Designing a minibinder against an Aspergillus GTP-binding nuclear protein

The target was a GTP-binding nuclear protein from Aspergillus, possibly a single domain of it. The site spanned several strands and the neighboring loops and helices, with aromatic side chains flanked by charged ones.

Target sequence: MSVPLRRLKVVLLGDAGVGKTSYMQRYARREFLGVYEPSYNAKFQSIRVQFTEGLVVFDIWDIPPDVPCDELIQGCDGAILMFDTTIPSTYESIPRHYATMLPILGCHDRVPIPVVVCGNNCGSPRRVVHPPMITFHREKGLQYYDFSVRELYNFHKPLKFLAWRVFGREMEYAFEPDVGEKLERERR

The starting binder, 88 residues long: MSKEEERKKAKKVIYVILDGGDGNLTQEEIAKIIKEEAKKEGVKVKVKGKEIILSSKKGFQIILKVSNIKEEELKYYLKLIFKQMKKN

Co-folded model of the target and the binder:
């Protein structure tokens, strides 16, 4: 087992049902499942990623905002904020999810860690949150990706972005992690 | 159930899933490590099937379900969990 260049703690925030569990399951189990375990409030996955520069381990914490979790968020190296482009209220929640980090990280306006906002289900025929409506990232200087856990569209870009910002240079996958087969776009 | 009972029930249980992705510790080994680390922190441990119940001195409880994890990863994450428990 090679020694990692670095272990990065990443917090994954967003409303229930936006695809956070499926995102982590693709990395952990190499499959796409919509299975939820409602009796569990926090989830952790260690994801090993081989870049040409070396091995990076992403310790990803999926923490609901109603759980007392400030020690788990403290010291994080990056954040992923996920919403569902088919459900407008999940996008409307993004500023609140961002704001939960501010007092925990001792900040007033902007957190000092890289943050990426991900709009899931971007290829769905039921999409109702379209690119012109997505502006929060510009207001806070954050990265944004349309992406799809189901279709694996831009699926690996959030972690690559976080690594780029932490290491101060663009990182290239030696190989993308095996996350299972992409699924076809849902019919209308 | 009364509003107060619902509030107390919601506060009794916080669940945490630890899935490291590629470890091969058995459930027996996981329980042993958790008991050893919890003893160092004054955290009580009760094993109930695949669930491991952690209780702080203040009575705050976490139910833990652990799989696919290496020993050093488990110890690292337990440190974070125990710190959160002491704060709560």
């Amino acid at each position: 087992m090679s020694v990692p260049l670095r272990r990065l703690k990443v917090v994954l925030l967003g409303d229930a049902g936006v695809g956070k569990t499926s995102y982590m399951q693709r990395y952990a189990r190499r499959e796409f499942l919509g299975v939820y375990e409602p009796s569990y409030n926090a989830k952790f996955q260690s994801i090993r990623v081989q870049f040409t520069e070396g091995l990076v381990v992403f310790d990803i914490w999926d923490i609901p905002p109603d759980v007392p979790c400030d020690e788990l968020i403290q010291g994080c190296d990056g954040a992923i904020l996920m919403f569902d482009t088919t459900i407008p209220s999940t996008y409307e929640s993004i500023p609140r999810h961002y704001a939960t980090m501010l007092p925990i990280l001792g900040c007033h306006d902007r957190v000092p860690i890289p943050v990426v906002v991900c709009g899931n289900n971007c290829g769905s025929p039921r999409r109702v949150v379209h690119p012109p409506m997505i502006t929060f990232h510009r207001e806070k200087g954050l990265q944004y990706y349309d992406f799809s856990v189901r279709e694996l569209y831009n699926f690996h870009k959030p972690l690559k972005f976080l690594a780029w910002r932490v290491f101060g240079r663009e990182m290239e996958y030696a190989f993308e992690p095996d996350v299972g087969e992409k699924l076809e776009r849902e019919r209308r | 159930m009364s509003k107060e009972e619902e509030r107390k029930k919601a506060k009794k249980v916080i669940y945490v899933i630890l899935d490291g992705g590629d470890g091969n510790l058995t459930q027996e080994e996981i329980a042993k490590i958790i008991k050893e680390e919890a003893k160092k922190e004054g955290v009580k441990v009760k094993v109930k099937g695949k669930e491991i119940i952690l209780s702080s001195k203040k009575g705050f409880q976490i139910i833990l379900k652990v799989s696919n994890i290496k020993e050093e990863e488990l110890k690292y994450y337990l440190k974070l969990i125990f710190k959160q428990m002491k704060k709560n």

All structures here were computed models of the target with its binder, and all outcomes were predictions rather than measurements.

In the starting model, the binder's first strand paired with the backbone of target Ala42 and Phe44, while its third helix reached from target Arg7, past Trp61, to Asp70 and Glu71. A script chose the replacements, and each trial was built on and compared with the best design so far, here called the parent sequence.

Trial 1, p.Leu80Phe in the third helix, was predicted to leave binding about the same. Binder Leu80 only grazed target Lys9, Trp61 and Leu72, and phenylalanine made similarly faint contact with Lys9, Glu71 and Leu72. The larger ring apparently found no snug fit. Although binder Glu73 gained a salt bridge to target Arg48, the replacement was not kept.

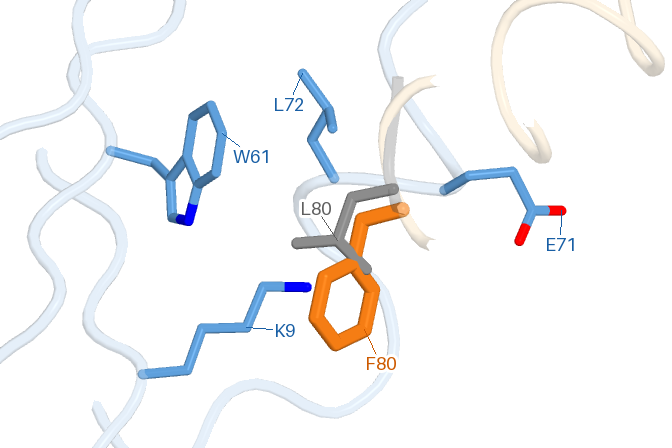
The p.Leu80Phe replacement, with the old side chain in gray, the new one in orange, and target Lys9, Trp61, Glu71 and Leu72 in blue. The close-ups each come from a single predicted structure, whose polar contacts are dashed; some don't hold up in repeat predictions, and the text doesn't count them.

Trial 2 combined p.Tyr15Glu, p.Asp19Glu and p.Asp22His, and was computed to be roughly neutral. In the binder's first strand, position 15 exchanged a backbone hydrogen bond with target Ala42 for contact with Asn41. Position 19 gave up its backbone bond to target Phe44 and its contact with Gln45, forming a salt bridge to Arg29 instead. Loop position 22 still just brushed target Arg48. Gains and losses may have canceled, and the parent sequence stayed.

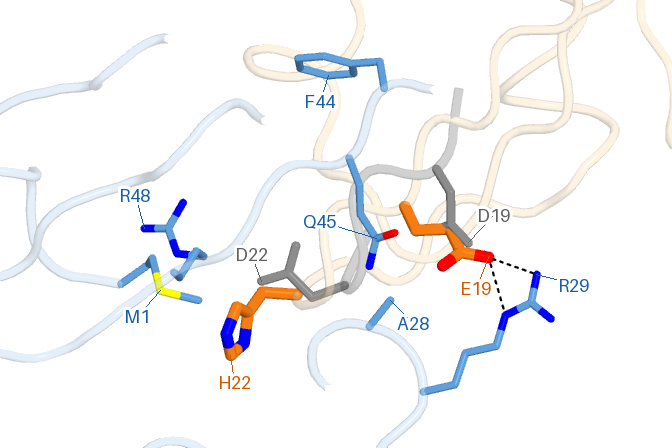
The p.Asp19Glu and p.Asp22His replacements, with target Arg29, Phe44, Gln45 and Arg48.

In trial 3, p.Glu51Met, p.Lys65Trp and p.Tyr77Lys together made little difference to predicted binding. Binder Tyr77, in the third helix, had hydrogen-bonded to target Arg7 and Asp59 and rested against Phe44, Asp59 and Trp61. Lysine retained the Phe44 contact and bonded to target Ser46. In the binder's third and fourth strands, respectively, Met51 made no lasting contact and Trp65 reached target Pro38. The set was dropped, but it suggested that the tyrosine's bonds were replaceable.

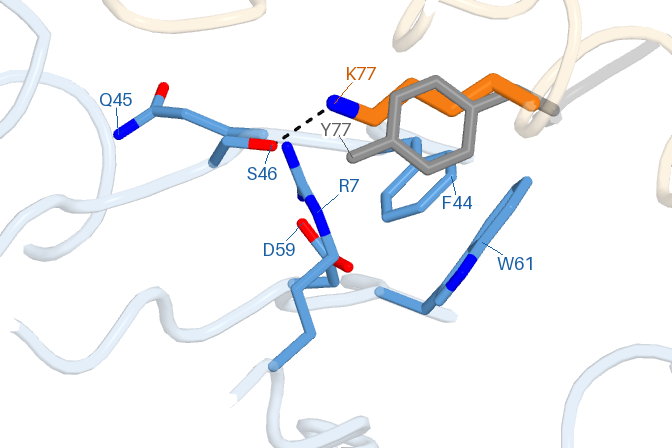
The p.Tyr77Lys replacement, with target Arg7, Phe44, Ser46, Asp59 and Trp61.

Trial 4, p.Leu18Lys, was predicted to weaken binding greatly. Binder Leu18 projected from the first strand onto target Phe44 and Trp61. The variant could not be placed reliably on the target and was discarded. A likely explanation was the cost of stripping water from a charged group to put it on this hydrophobic patch.

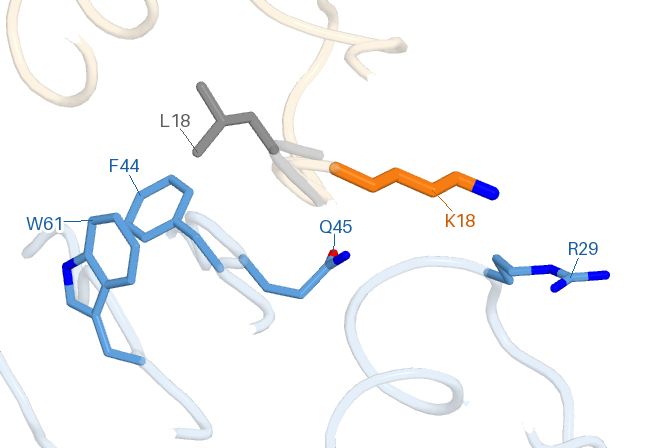
The p.Leu18Lys variant laid onto the parent's pose, with target Arg29, Phe44, Gln45 and Trp61.

Trial 5 introduced p.Lys65Val, which was computed to be about neutral. Binder Lys65 had no consistent partner on the target, and valine only skimmed target Leu33. A new contact between binder Ile17 and target Phe32 brought no evident benefit, so lysine remained.

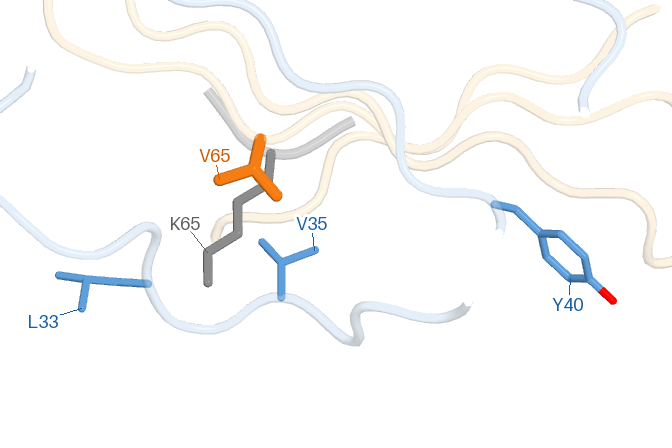
The p.Lys65Val replacement, with target Leu33, Val35 and Tyr40.

Trial 6, p.Leu18Glu, was computed to be highly unfavorable. Again the model gave no dependable arrangement of the complex. Since both charges fared badly at binder position 18, the problem was probably the loss of a nonpolar partner for target Phe44 and Trp61, whatever the sign of the charge. Leucine was retained.

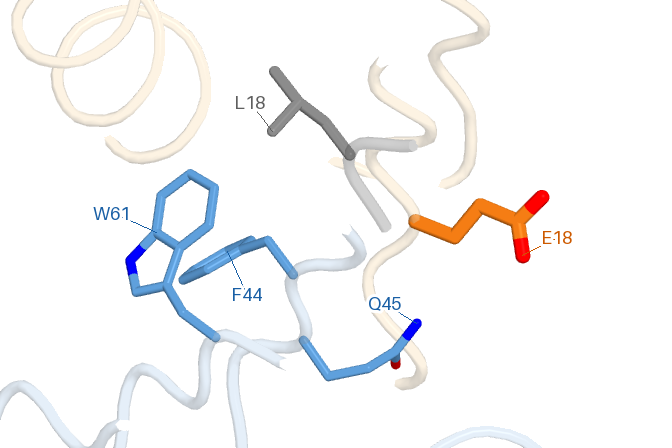
The p.Leu18Glu variant laid onto the parent's pose, with target Phe44, Gln45 and Trp61.

Trial 7 brought together p.Glu51Tyr, p.Glu73Asp and p.Lys87Arg, and was predicted to diminish binding. In the parent's third helix, Glu73 formed a salt bridge with target Arg7, and Lys87 with target Asp70 and Glu71. Binder Glu51 had no regular contact. Both helix replacements preserved charge while altering reach or shape, but with the variant's placement uncertain, none of the three could be singled out. The set was rejected.

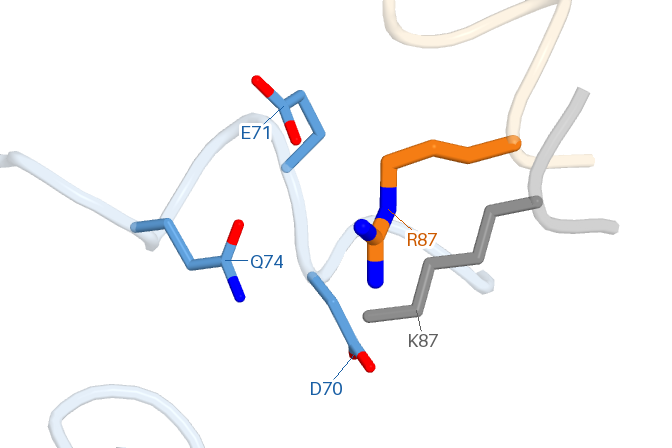
The p.Lys87Arg replacement, with target Asp70, Glu71 and Gln74.

In trial 8, p.Ile17Val, p.Lys65Ala and p.Gln84Lys were predicted to weaken binding sharply. Binder Ile17 had paired with the backbone of target Ala42 and Phe44 and leaned on Lys43. Binder Gln84, late in the third helix, had hydrogen-bonded to the backbone of target Pro68, Asp70 and Glu71. Losing that amide was a plausible cause, though the variant yielded no trustworthy complex and the other replacements could have contributed. None was kept.

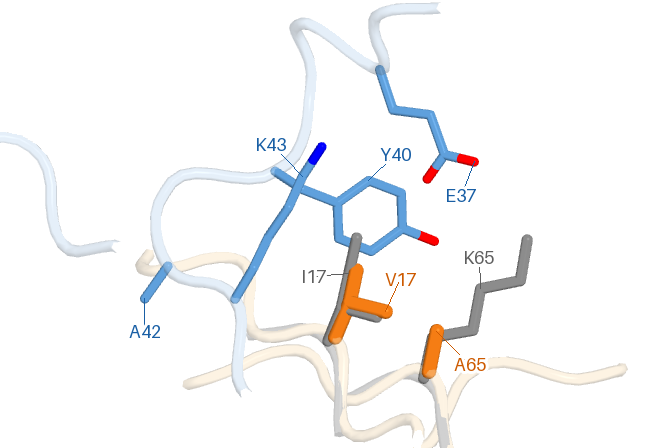
The variant with p.Ile17Val and p.Lys65Ala laid onto the parent's pose, with target Glu37, Tyr40, Ala42 and Lys43.

Trial 9, p.Lys70Glu, left predicted binding essentially unchanged. Lys70, in a binder loop, had sat near the similarly charged target Arg48, whereas glutamate lay against target Met1. Removing the repulsion might have been expected to help, but water may already have screened it. The parent sequence stood.

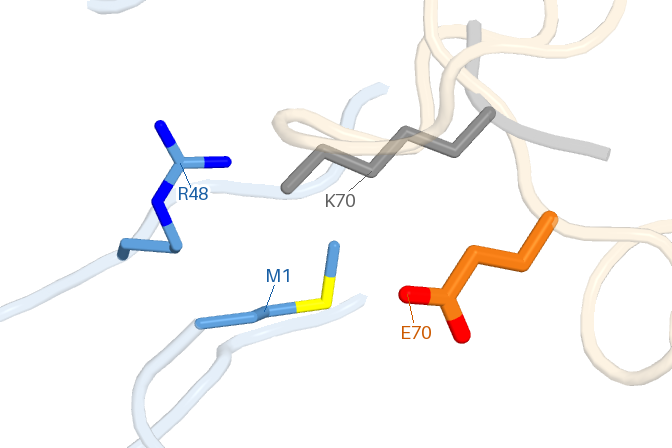
The p.Lys70Glu replacement, with target Met1 and Arg48.

Trial 10, p.Tyr15Arg, was predicted to boost binding. Arginine preserved the backbone bond to target Ala42, added backbone hydrogen bonding with Asn41, and lay along Ser39 and Tyr40. Elsewhere, binder Glu51 gained a hydrogen bond to target Tyr40, and binder Lys65 a salt bridge to target Glu37. The long, flexible side chain may have helped the binder's sheet settle against this target loop. Arg15 entered the parent sequence.

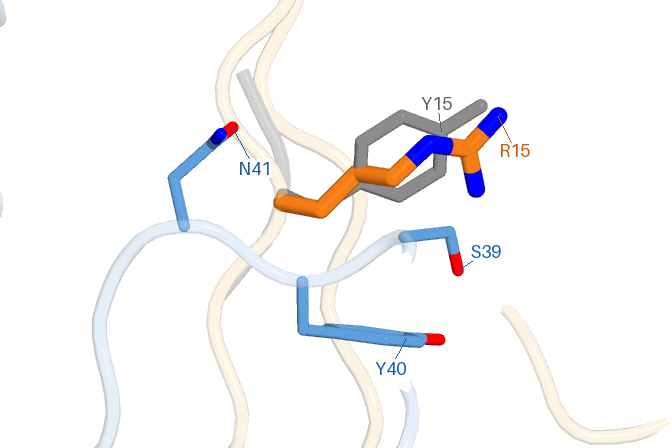
The p.Tyr15Arg replacement, with target Ser39, Tyr40 and Asn41.

Trial 11 made the replacement p.Gln84Asn, which was computed to be strongly unfavorable. No reliable binding geometry emerged. Asparagine carries the same amide as glutamine on a chain one carbon shorter, so it probably could not reach the backbone of target Pro68, Asp70 and Glu71 from the helix. Glutamine stayed.

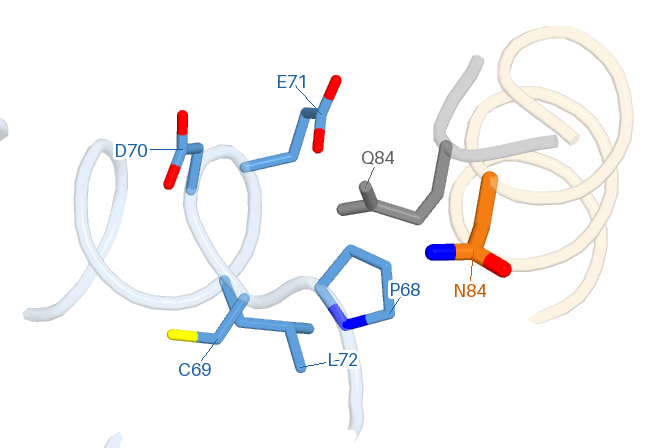
The p.Gln84Asn replacement, with target Pro68 through Leu72.

Trial 12 combined p.Val16Ile, p.Ile17Trp and p.Tyr77Ala, and was predicted to strengthen binding. Binder Val16 had hardly met the target, while isoleucine sat against target Ala42. Binder Trp17 kept its predecessor's backbone pairing and contacts with target Tyr40 and Lys43. Binder Ala77 lost the hydrogen bond to target Asp59 but still touched Phe44 and Trp61.

Binder Asp19 also traded contacts with target Gln45 and Ser46 for salt bridges to Arg29 and Lys43, and binder Glu51 lost its bond to target Tyr40. More bulk on the strand and less on the helix may have improved the fit, though no replacement was tested alone. All three were carried forward.

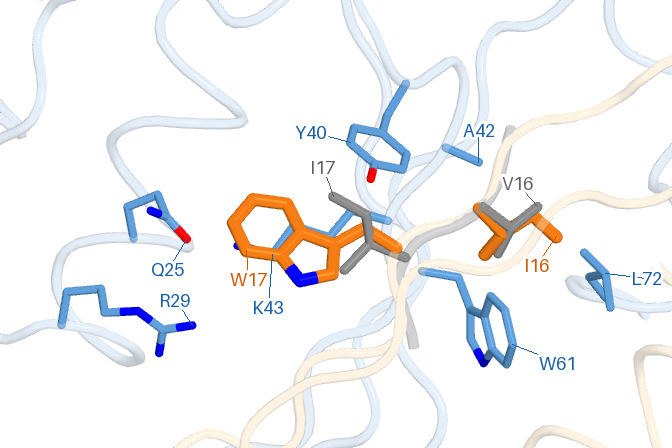
The p.Ile17Trp and p.Val16Ile replacements, with target Arg29, Tyr40, Ala42, Lys43 and Trp61.

In trial 13, p.Ala77Tyr, p.Gln84Lys and p.Asn88Gln were predicted to diminish binding greatly. The restored binder Tyr77 bonded to target Arg7 and Asp59. Binder Lys84 formed a salt bridge with target Glu71 and held the backbone of Pro68, but lost the backbone bonds to Asp70 and Glu71. At the binder's tip, Gln88 lacked asparagine's bond to target Pro68. The new polar contacts apparently could not offset the losses, and the set was discarded.

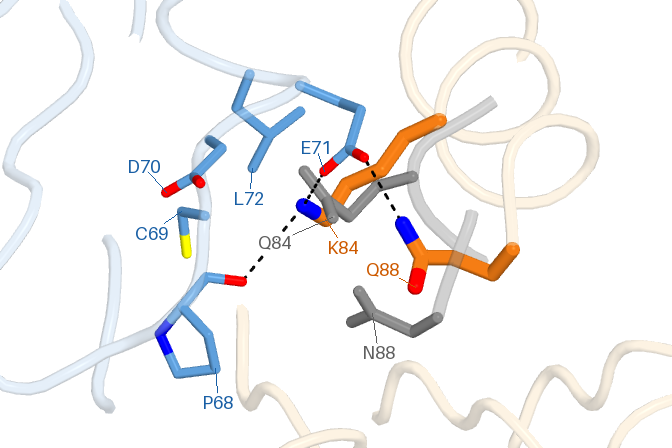
The p.Gln84Lys and p.Asn88Gln replacements, with target Pro68 through Leu72.

Trial 14 tested p.Gln84Lys alone, and it was computed to be very unfavorable. Lysine still bonded to target Pro68 and touched Glu71, but the backbone bonds to Asp70 and Glu71 disappeared, as did packing against Cys69 and Leu72. An amide can both donate and accept hydrogen bonds, while lysine only donates, which may explain why a positive charge was no substitute even beside acidic residues. The replacement was rejected, and could account for much of the loss in trials 8 and 13.

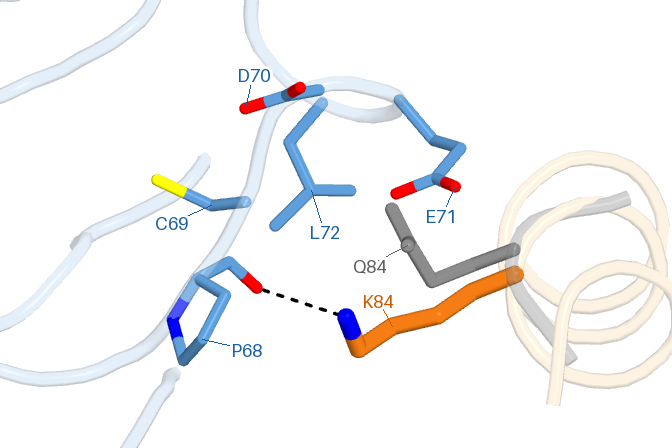
The p.Gln84Lys replacement, with target Pro68, Cys69, Asp70, Glu71 and Leu72.

Trial 15, p.Glu73Asp, was predicted to boost binding greatly. In this parent, binder Glu73 touched and hydrogen-bonded to target Ser46. Aspartate stayed against Ser46 and formed salt bridges with target Arg7 and Arg48, despite the like charge of nearby Asp59. Binder Asp22 also gained a salt bridge to target Arg30, and binder Ile69 and Lys70 met target Phe44 and Arg48, respectively.

The shorter acid may have let this end of the helix sit closer, and it was kept. The same replacement had been part of the unfavorable trial 7, so either its companions there or the different parent sequence presumably mattered.

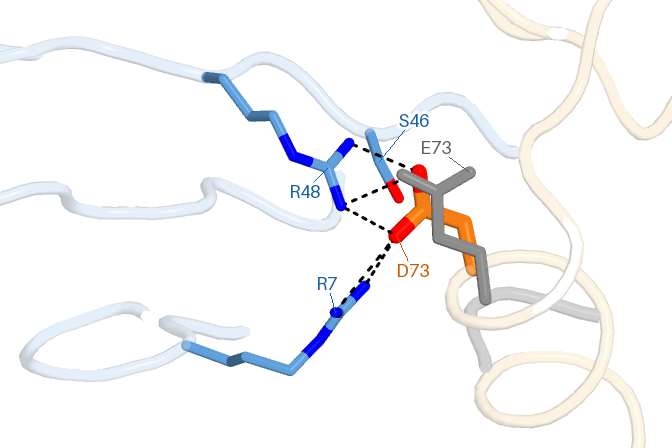
The p.Glu73Asp replacement, with target Arg7, Ser46 and Arg48.

The best design overall came from trial 15 and carried p.Tyr15Arg, p.Val16Ile, p.Ile17Trp, p.Glu73Asp and p.Tyr77Ala. It was computed to be far more favorable than the start, with a confidently modeled interface.

Final sequence: MSKEEERKKAKKVIRIWLDGGDGNLTQEEIAKIIKEEAKKEGVKVKVKGKEIILSSKKGFQIILKVSNIKEEDLKYALKLIFKQMKKN

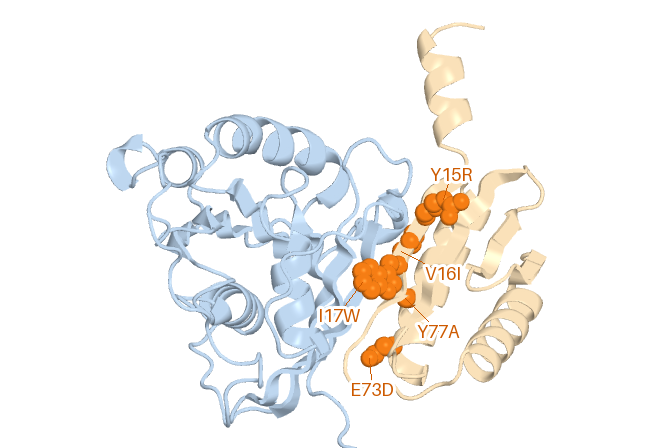
The whole final complex, with the target in pale blue, the binder in pale orange, and side chains that differ from the start as orange spheres.

Against this target, the predictions favored a binder strand paired with the backbone of target Ala42 and Phe44, with nonpolar leucine at binder position 18 facing the aromatic patch. They preferred arginine at binder position 15 beside target Tyr40 and, as a group, bulky hydrophobic residues at 16 and 17 with a small one at 77. Along the binder's helix, they favored a short acid at 73, near target Arg7 and Arg48, and glutamine at 84 to bond with the target backbone. In the final model, binder Asp19 and Asp22 also met basic target residues, and binder Lys83 and Lys87 met acidic ones. The changes predicted to be most worth avoiding were a charge of either sign at binder position 18, and a shorter amide or a lysine at 84.